Nanobody mutations against an ABM domain protein from Actinomycetes

The surface this nanobody covers on its target, an ABM domain-containing protein from Actinomycetes, takes in a largely hydrophobic helix face, a polar loop and neighbouring strands. All structures and outcomes here are computer predictions, untested by experiment.

Target: MTAIRSHHYRVSPEKFDEFSTRRAAVIDAVRAKHPALTATRLARLEDGSYSDVWVWESAEQMGAALADLPNTPEAFAAMSMADGNVALNGTVLQER

Starting nanobody: QVQLVESGGGLVQPGGSLRLSCVASGFTSSSTIMNWFRQAPGKEREFVAGVVSATGRTYYADSVKGRFTVSRDDAKNTVYLQMNSLKPEDTGVYYCKRDDLILGDDLWGQGTQVTVSS

Here is the predicted structure of the unmutated complex.
Amino acid sequence: MTAIRSHHYRVSPEKFDEFSTRRAAVIDAVRAKHPALTATRLARLEDGSYSDVWVWESAEQMGAALADLPNTPEAFAAMSMADGNVALNGTVLQER
Amino acid sequence: QVQLVESGGGLVQPGGSLRLSCVASGFTSSSTIMNWFRQAPGKEREFVAGVVSATGRTYYADSVKGRFTVSRDDAKNTVYLQMNSLKPEDTGVYYCKRDDLILGDDLWGQGTQVTVSS
Repeated sequence: MTAIRSHHYRVSPEKFDEFSTRRAAVIDAVRAKHPALTATRLARLEDGSYSDVWVWESAEQMGAALADLPNTPEAFAAMSMADGNVALNGTVLQER
Repeated sequence: QVQLVESGGGLVQPGGSLRLSCVASGFTSSSTIMNWFRQAPGKEREFVAGVVSATGRTYYADSVKGRFTVSRDDAKNTVYLQMNSLKPEDTGVYYCKRDDLILGDDLWGQGTQVTVSS
């Protein structure tokens, strides 16, 4: 079943362009080792915070990729620019 | 309940040294990153240094490379920042931040003041 990780965080407006570059590097590094990452969507919310949803082929493949994050230097570089981080994992029930 | 407590700040002359400590009162895991940030008056917080719990890998801002060293003592749940060759531009409040890559959350300490002045 398709799985998601929904991540919410803040990044200062002045640093967003740099953050966006670092986020792209994380996606590239993760996909190189975990091709089950099928899509990502980053949205700015009305309060200026961000909703970042990553879509995976399965919960098992997502779990393996998450466990590998400590070995992914790009993830540290990106997360260091964000604060107020909250993440939840989920399963897609419907897509219309 | 996890709390981060920084200590070791103070007043020091240019060229001097200080060692900051950050004690975590909760659990750390392999997915934890311990970072140091600083904030000068009227400026935004900026990244200084960090250490990945799982691998011991360290990262430094360009402005502190060669002068500052981040290290850890896992038995004490403590991260250190050794600051050498201090400059007036290093003045600010230094914060410890714990990030968890797997849980996807973070936590800040309350900060410790560092003043570099003659």

Numbering runs sequentially along each chain, without an antibody scheme. At the start, binder I33 in CDR1 and V52 in CDR2 rest on the target's helical F76. CDR3 reaches from that helix to target R5 and V86 on the strands, and hydrogen-bonds to the loop spanning A82 to N85. Mutations are always in the binder, and each candidate is compared with the working design, the best so far.

1. S30A+D105Y makes the modelled interface deteriorate sharply. S30 in CDR1 only grazes target P70, and D105 in CDR3 only grazes M79 and N85, yet the candidate has no reliable pose. Such faint contacts do not explain the loss, and neither mutation can be singled out.

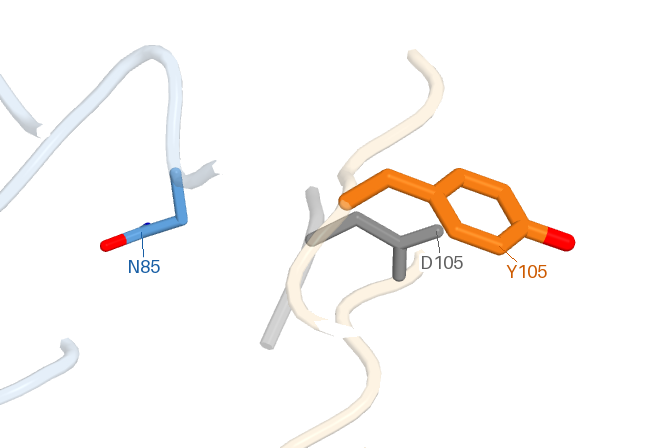
D105Y beside target N85, with the old side chain gray, the new one orange and target residues blue, as in the other close-ups. Only one of the repeated predictions is pictured each time, with dashes for its possible hydrogen bonds; the description keeps to bonds found in a majority of the models.

2. With I33S+G104F, the modelled interface improves, and this becomes the working design. S33 still touches target F76. In CDR3, G104 offers just a backbone hydrogen bond to target V86, whereas F104 packs against H7, Y9, M79, N85, V86 and A87. Binder I102 also gains target P70, while L101 loses its backbone bond to R5 and D106 its packing on G84. The ring plausibly fills space between helix and strands, though the pair shares the credit.

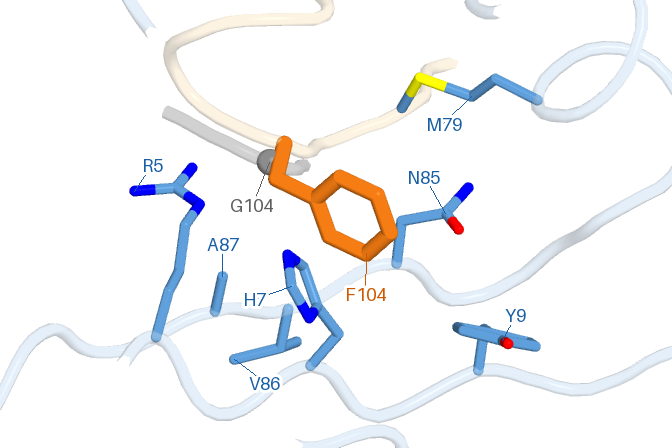
G104F among target R5, H7, Y9, M79, N85, V86 and A87.

3. F104L causes a large deterioration in the modelled interface. The phenylalanine's broad packing gives way to an uncertain placement of the nanobody. Leucine is hydrophobic too, so the site seems to need the size or flatness of a ring.

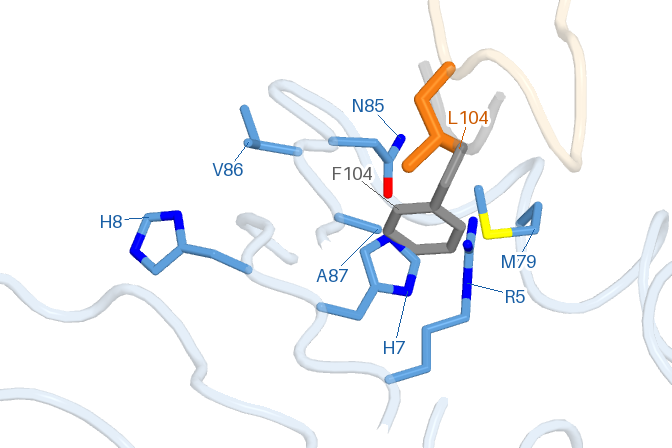
F104L with target R5, H7, H8, M79, N85, V86 and A87.

4. On L101Y, the modelled interface deteriorates badly. L101 in CDR3 nestles among target L69, A75, F76 and M79, and no dependable pose emerges with tyrosine. A longer, rigid side chain ending in a hydroxyl probably fits this nonpolar patch poorly.

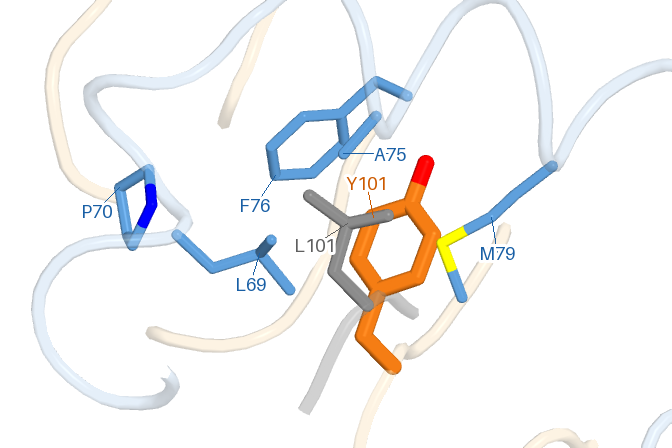
L101Y with target L69, P70, A75, F76 and M79.

5. F104G makes the modelled interface deteriorate heavily. Removing the ring that spans target H7, Y9 and M79 leaves the pose unresolved. This candidate is the starting sequence with only I33S, so that mutation cannot deliver the earlier gain without F104.

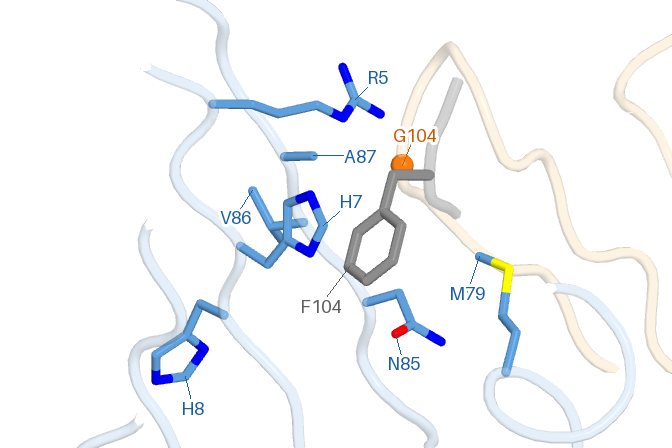
F104G with target R5, H7, H8, M79, N85, V86 and A87.

6. For F104D, the modelled interface deteriorates greatly, again without a trustworthy pose. Aspartate is too short to replace the ring's packing, and burying its charge near target M79 and V86 would likely be costly.

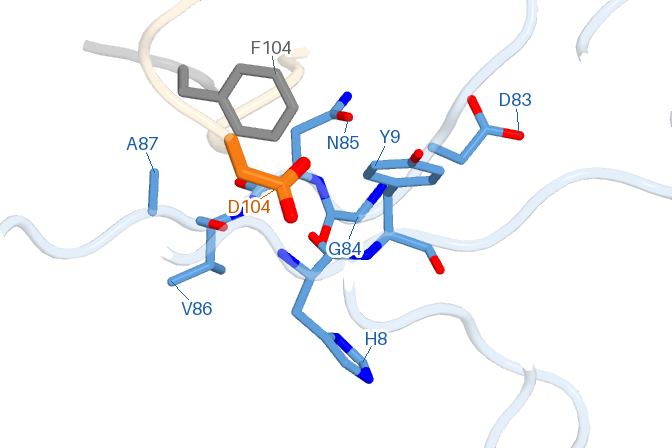
F104D laid onto the earlier design's pose, with target H8, Y9, D83, G84, N85, V86 and A87.

7. S31A improves the modelled interface and joins the working design. This CDR1 position only brushes target P70 and F76, both before and after. Dropping a hydroxyl may suit those nonpolar neighbours, but the contacts show no clear cause.

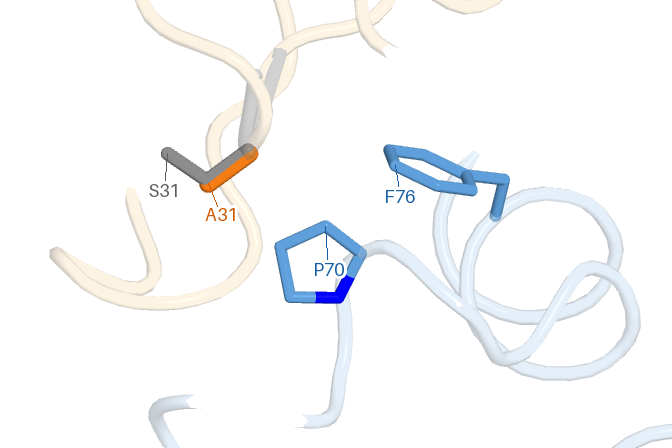
S31A near target P70 and F76.

8. Under D99V+F104Y, the modelled interface deteriorates severely. In CDR3, D99 lies against target M79, while V99 meets S80 instead. Y104 keeps H7, N85 and A87 but loses Y9, M79 and V86, including the backbone bond. Binder D106 also loses its bonds to the backbone of target G84 and N85. Framework F37 and F47 gain target S80, and E46 forms a salt bridge with K15, but these apparently cannot offset the loosened CDR3. Either mutation could be responsible.

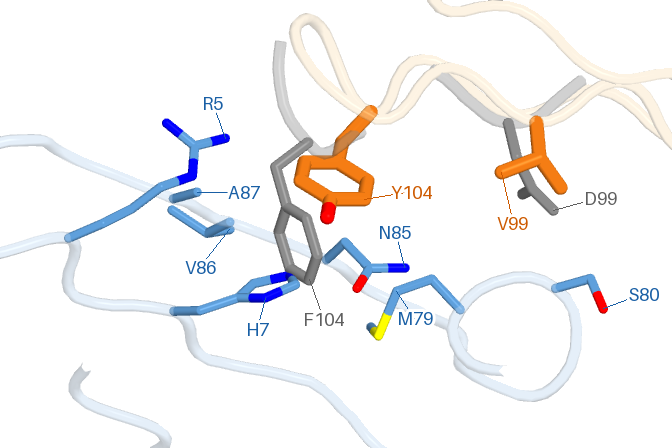
F104Y and D99V with target R5, H7, M79, S80, N85, V86 and A87.

9. V52W+D106Y brings a major deterioration of the modelled interface, with no credible pose. V52 sits on target F76, where tryptophan may be too bulky. D106 in CDR3 lies near the like charge of target D83, but it also hydrogen-bonds to N85 and to the backbone of G84 and N85. Tyrosine removes that repulsion yet is unlikely to reproduce the bonds. The two effects cannot be separated.

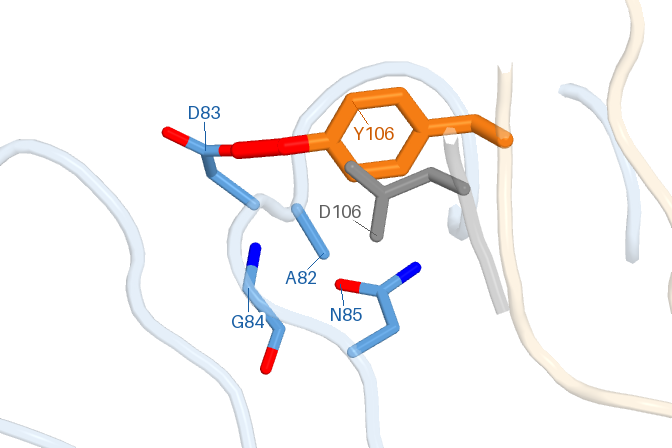
D106Y beside target A82, D83, G84 and N85.

10. With S33V+R57I, the modelled interface deteriorates. Valine contacts target F76 just as serine does, while CDR2 position 57 goes from a glancing touch on P73 to no stable contact. The added hydrophobicity brings no new partners, and the contacts leave the cause unclear.

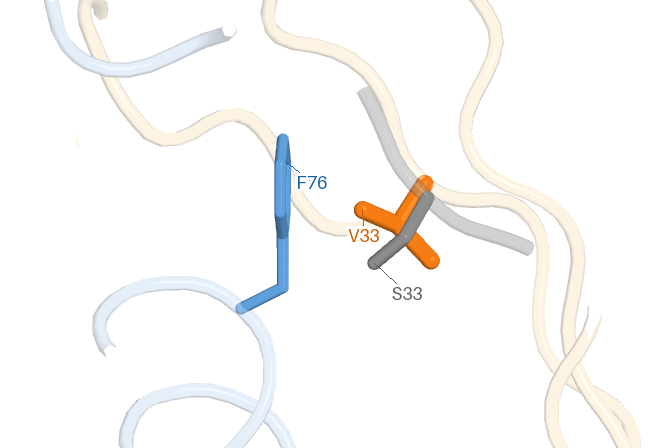
S33V beside target F76.

11. After T32V, the modelled interface deteriorates steeply. T32 in CDR1 hardly meets target F76, yet the similarly shaped valine leaves the nanobody without a settled pose. The hydroxyl may support the loop's conformation, though the target contacts cannot show that.

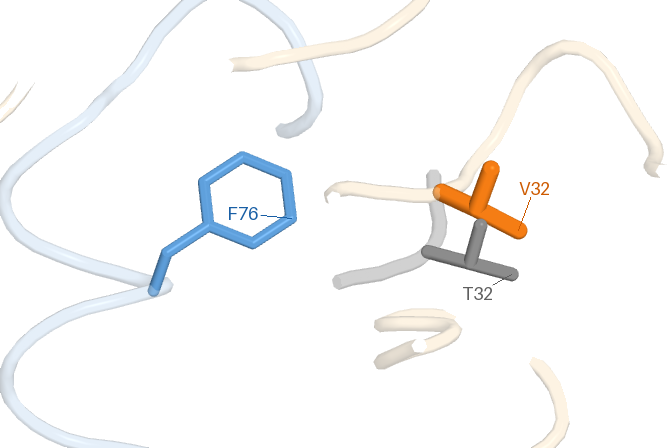
T32V near target F76.

12. A31R+V52I leads the modelled interface to deteriorate substantially. R31 packs against target P70, which alanine only skims, and I52 keeps valine's contact with F76. Meanwhile binder I102 loses target L66. A long, charged side chain might disturb this nonpolar edge, but arginine is not tested alone.

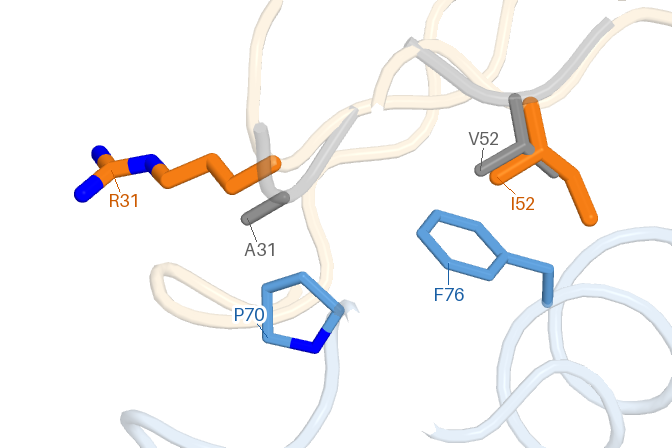
A31R and V52I with target P70 and F76.

13. With S30A+V52I+Y59F+I102E, the modelled interface improves, and all four mutations enter the working design. In CDR2, I52 now reaches target P73 as well as F76, and F59 sits against P73, which tyrosine scarcely touches. A30 stays peripheral, near P70. E102 in CDR3 gives up packing on target L66 and P70 but keeps the backbone bond to R5, whose positive charge may suit glutamate. Binder R57 also gains P73, A31 gains P70 and F37 gains S80. Closer packing around the prolines is a plausible reason, without credit to any one mutation. S30A and V52I are evidently tolerable here, despite their earlier pairings.

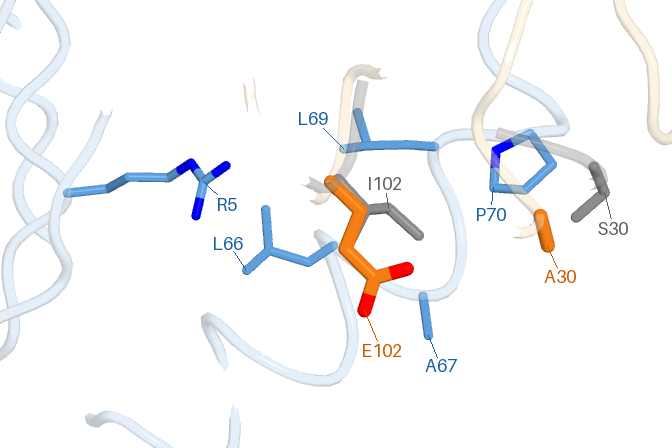
I102E and S30A with target R5, L66, A67, L69 and P70.

14. D99E+F104M makes the modelled interface deteriorate drastically. E99 only skirts target M79 and S80, replacing aspartate's packing on M79. M104 keeps H7, N85, V86 and A87 but loses Y9, M79 and the V86 backbone bond. Binder K97 loses its bond to the A82 backbone, and F59 leaves P73. Flexible methionine may fill the site less well than a ring, but its share of the loss is unknown.

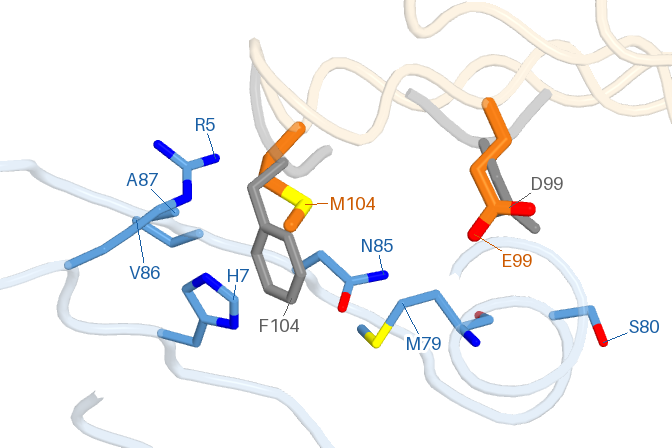
F104M and D99E with target R5, H7, M79, S80, N85, V86 and A87.

15. On I52L+F104Y, the modelled interface deteriorates by a wide margin. Y104 retains all of phenylalanine's contacts this time. L52 keeps target F76 but loses P73, and binder R57 loses P73 too. Isoleucine's branching may fit the helix better, or tyrosine's hydroxyl may carry a cost the contacts do not reveal.

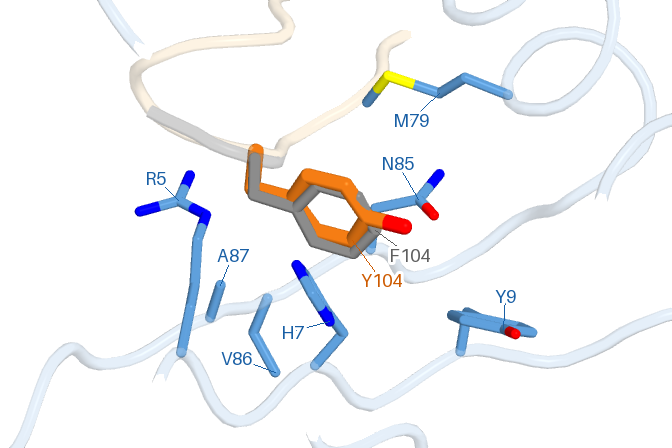
F104Y among target R5, H7, Y9, M79, N85, V86 and A87.

16. D99E alone makes the modelled interface deteriorate sharply. The charge is unchanged, but the longer side chain makes only marginal contact with target M79 and S80. Binder K97 loses its A82 bond, A31 loses P70 and F59 loses P73. Binder I52 and T55 meet P70 instead and F47 meets S80, suggesting that the extra methylene shifts the pose. D99E could therefore account for candidate 14's outcome without F104M.

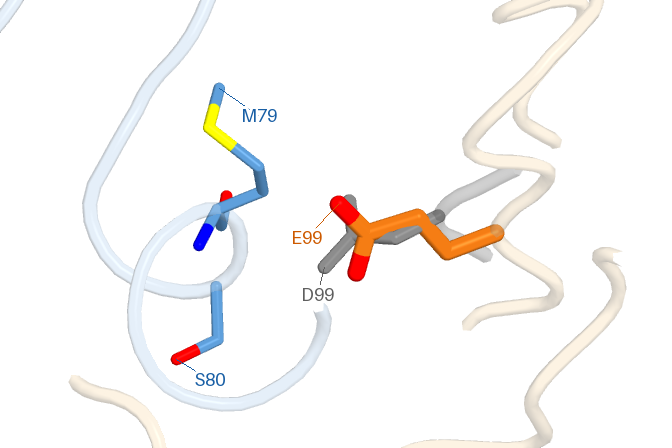
D99E beside target M79 and S80.

The best design overall is candidate 13, carrying S30A+S31A+I33S+V52I+Y59F+I102E+G104F. Its modelled interface is confidently placed and greatly improved over the start.

Final nanobody: QVQLVESGGGLVQPGGSLRLSCVASGFTSAATSMNWFRQAPGKEREFVAGVISATGRTFYADSVKGRFTVSRDDAKNTVYLQMNSLKPEDTGVYYCKRDDLELFDDLWGQGTQVTVSS

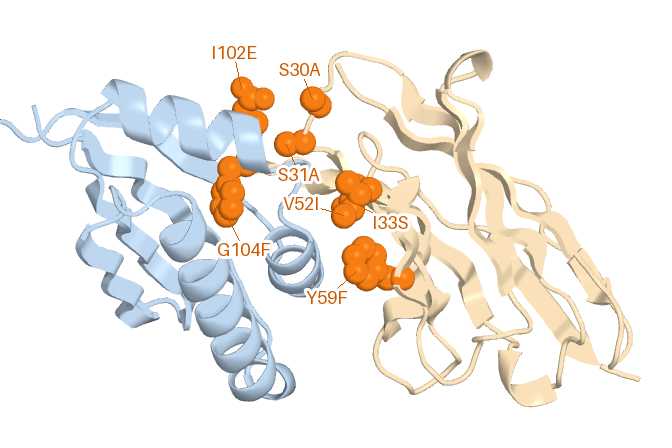
The whole final complex, with the target pale blue, the binder pale orange and side chains that differ from the start as orange spheres.

For this target, the predictions favor a CDR3 that bridges helix and strands. That means phenylalanine at binder position 104 against target H7, Y9, M79 and V86, leucine at 101 in the nonpolar patch around F76, and short aspartate at 99 beside M79. The best model also holds the target's polar loop through binder K97, D106 and W108, and bonds to R5 through the backbone of 101 and 102.

Around target P70, P73 and F76, the predictions favor small CDR1 residues, namely A31, T32 and S33. I52 and F59 supply nonpolar packing from CDR2, although their support comes from combined mutations.

The clearest changes to avoid are leucine, glycine or aspartate at 104, tyrosine at 101, glutamate at 99 and valine at 32. Tyrosine or methionine at 104, and added bulk such as R31, W52, Y105 or Y106, fare poorly in combinations and remain suspect.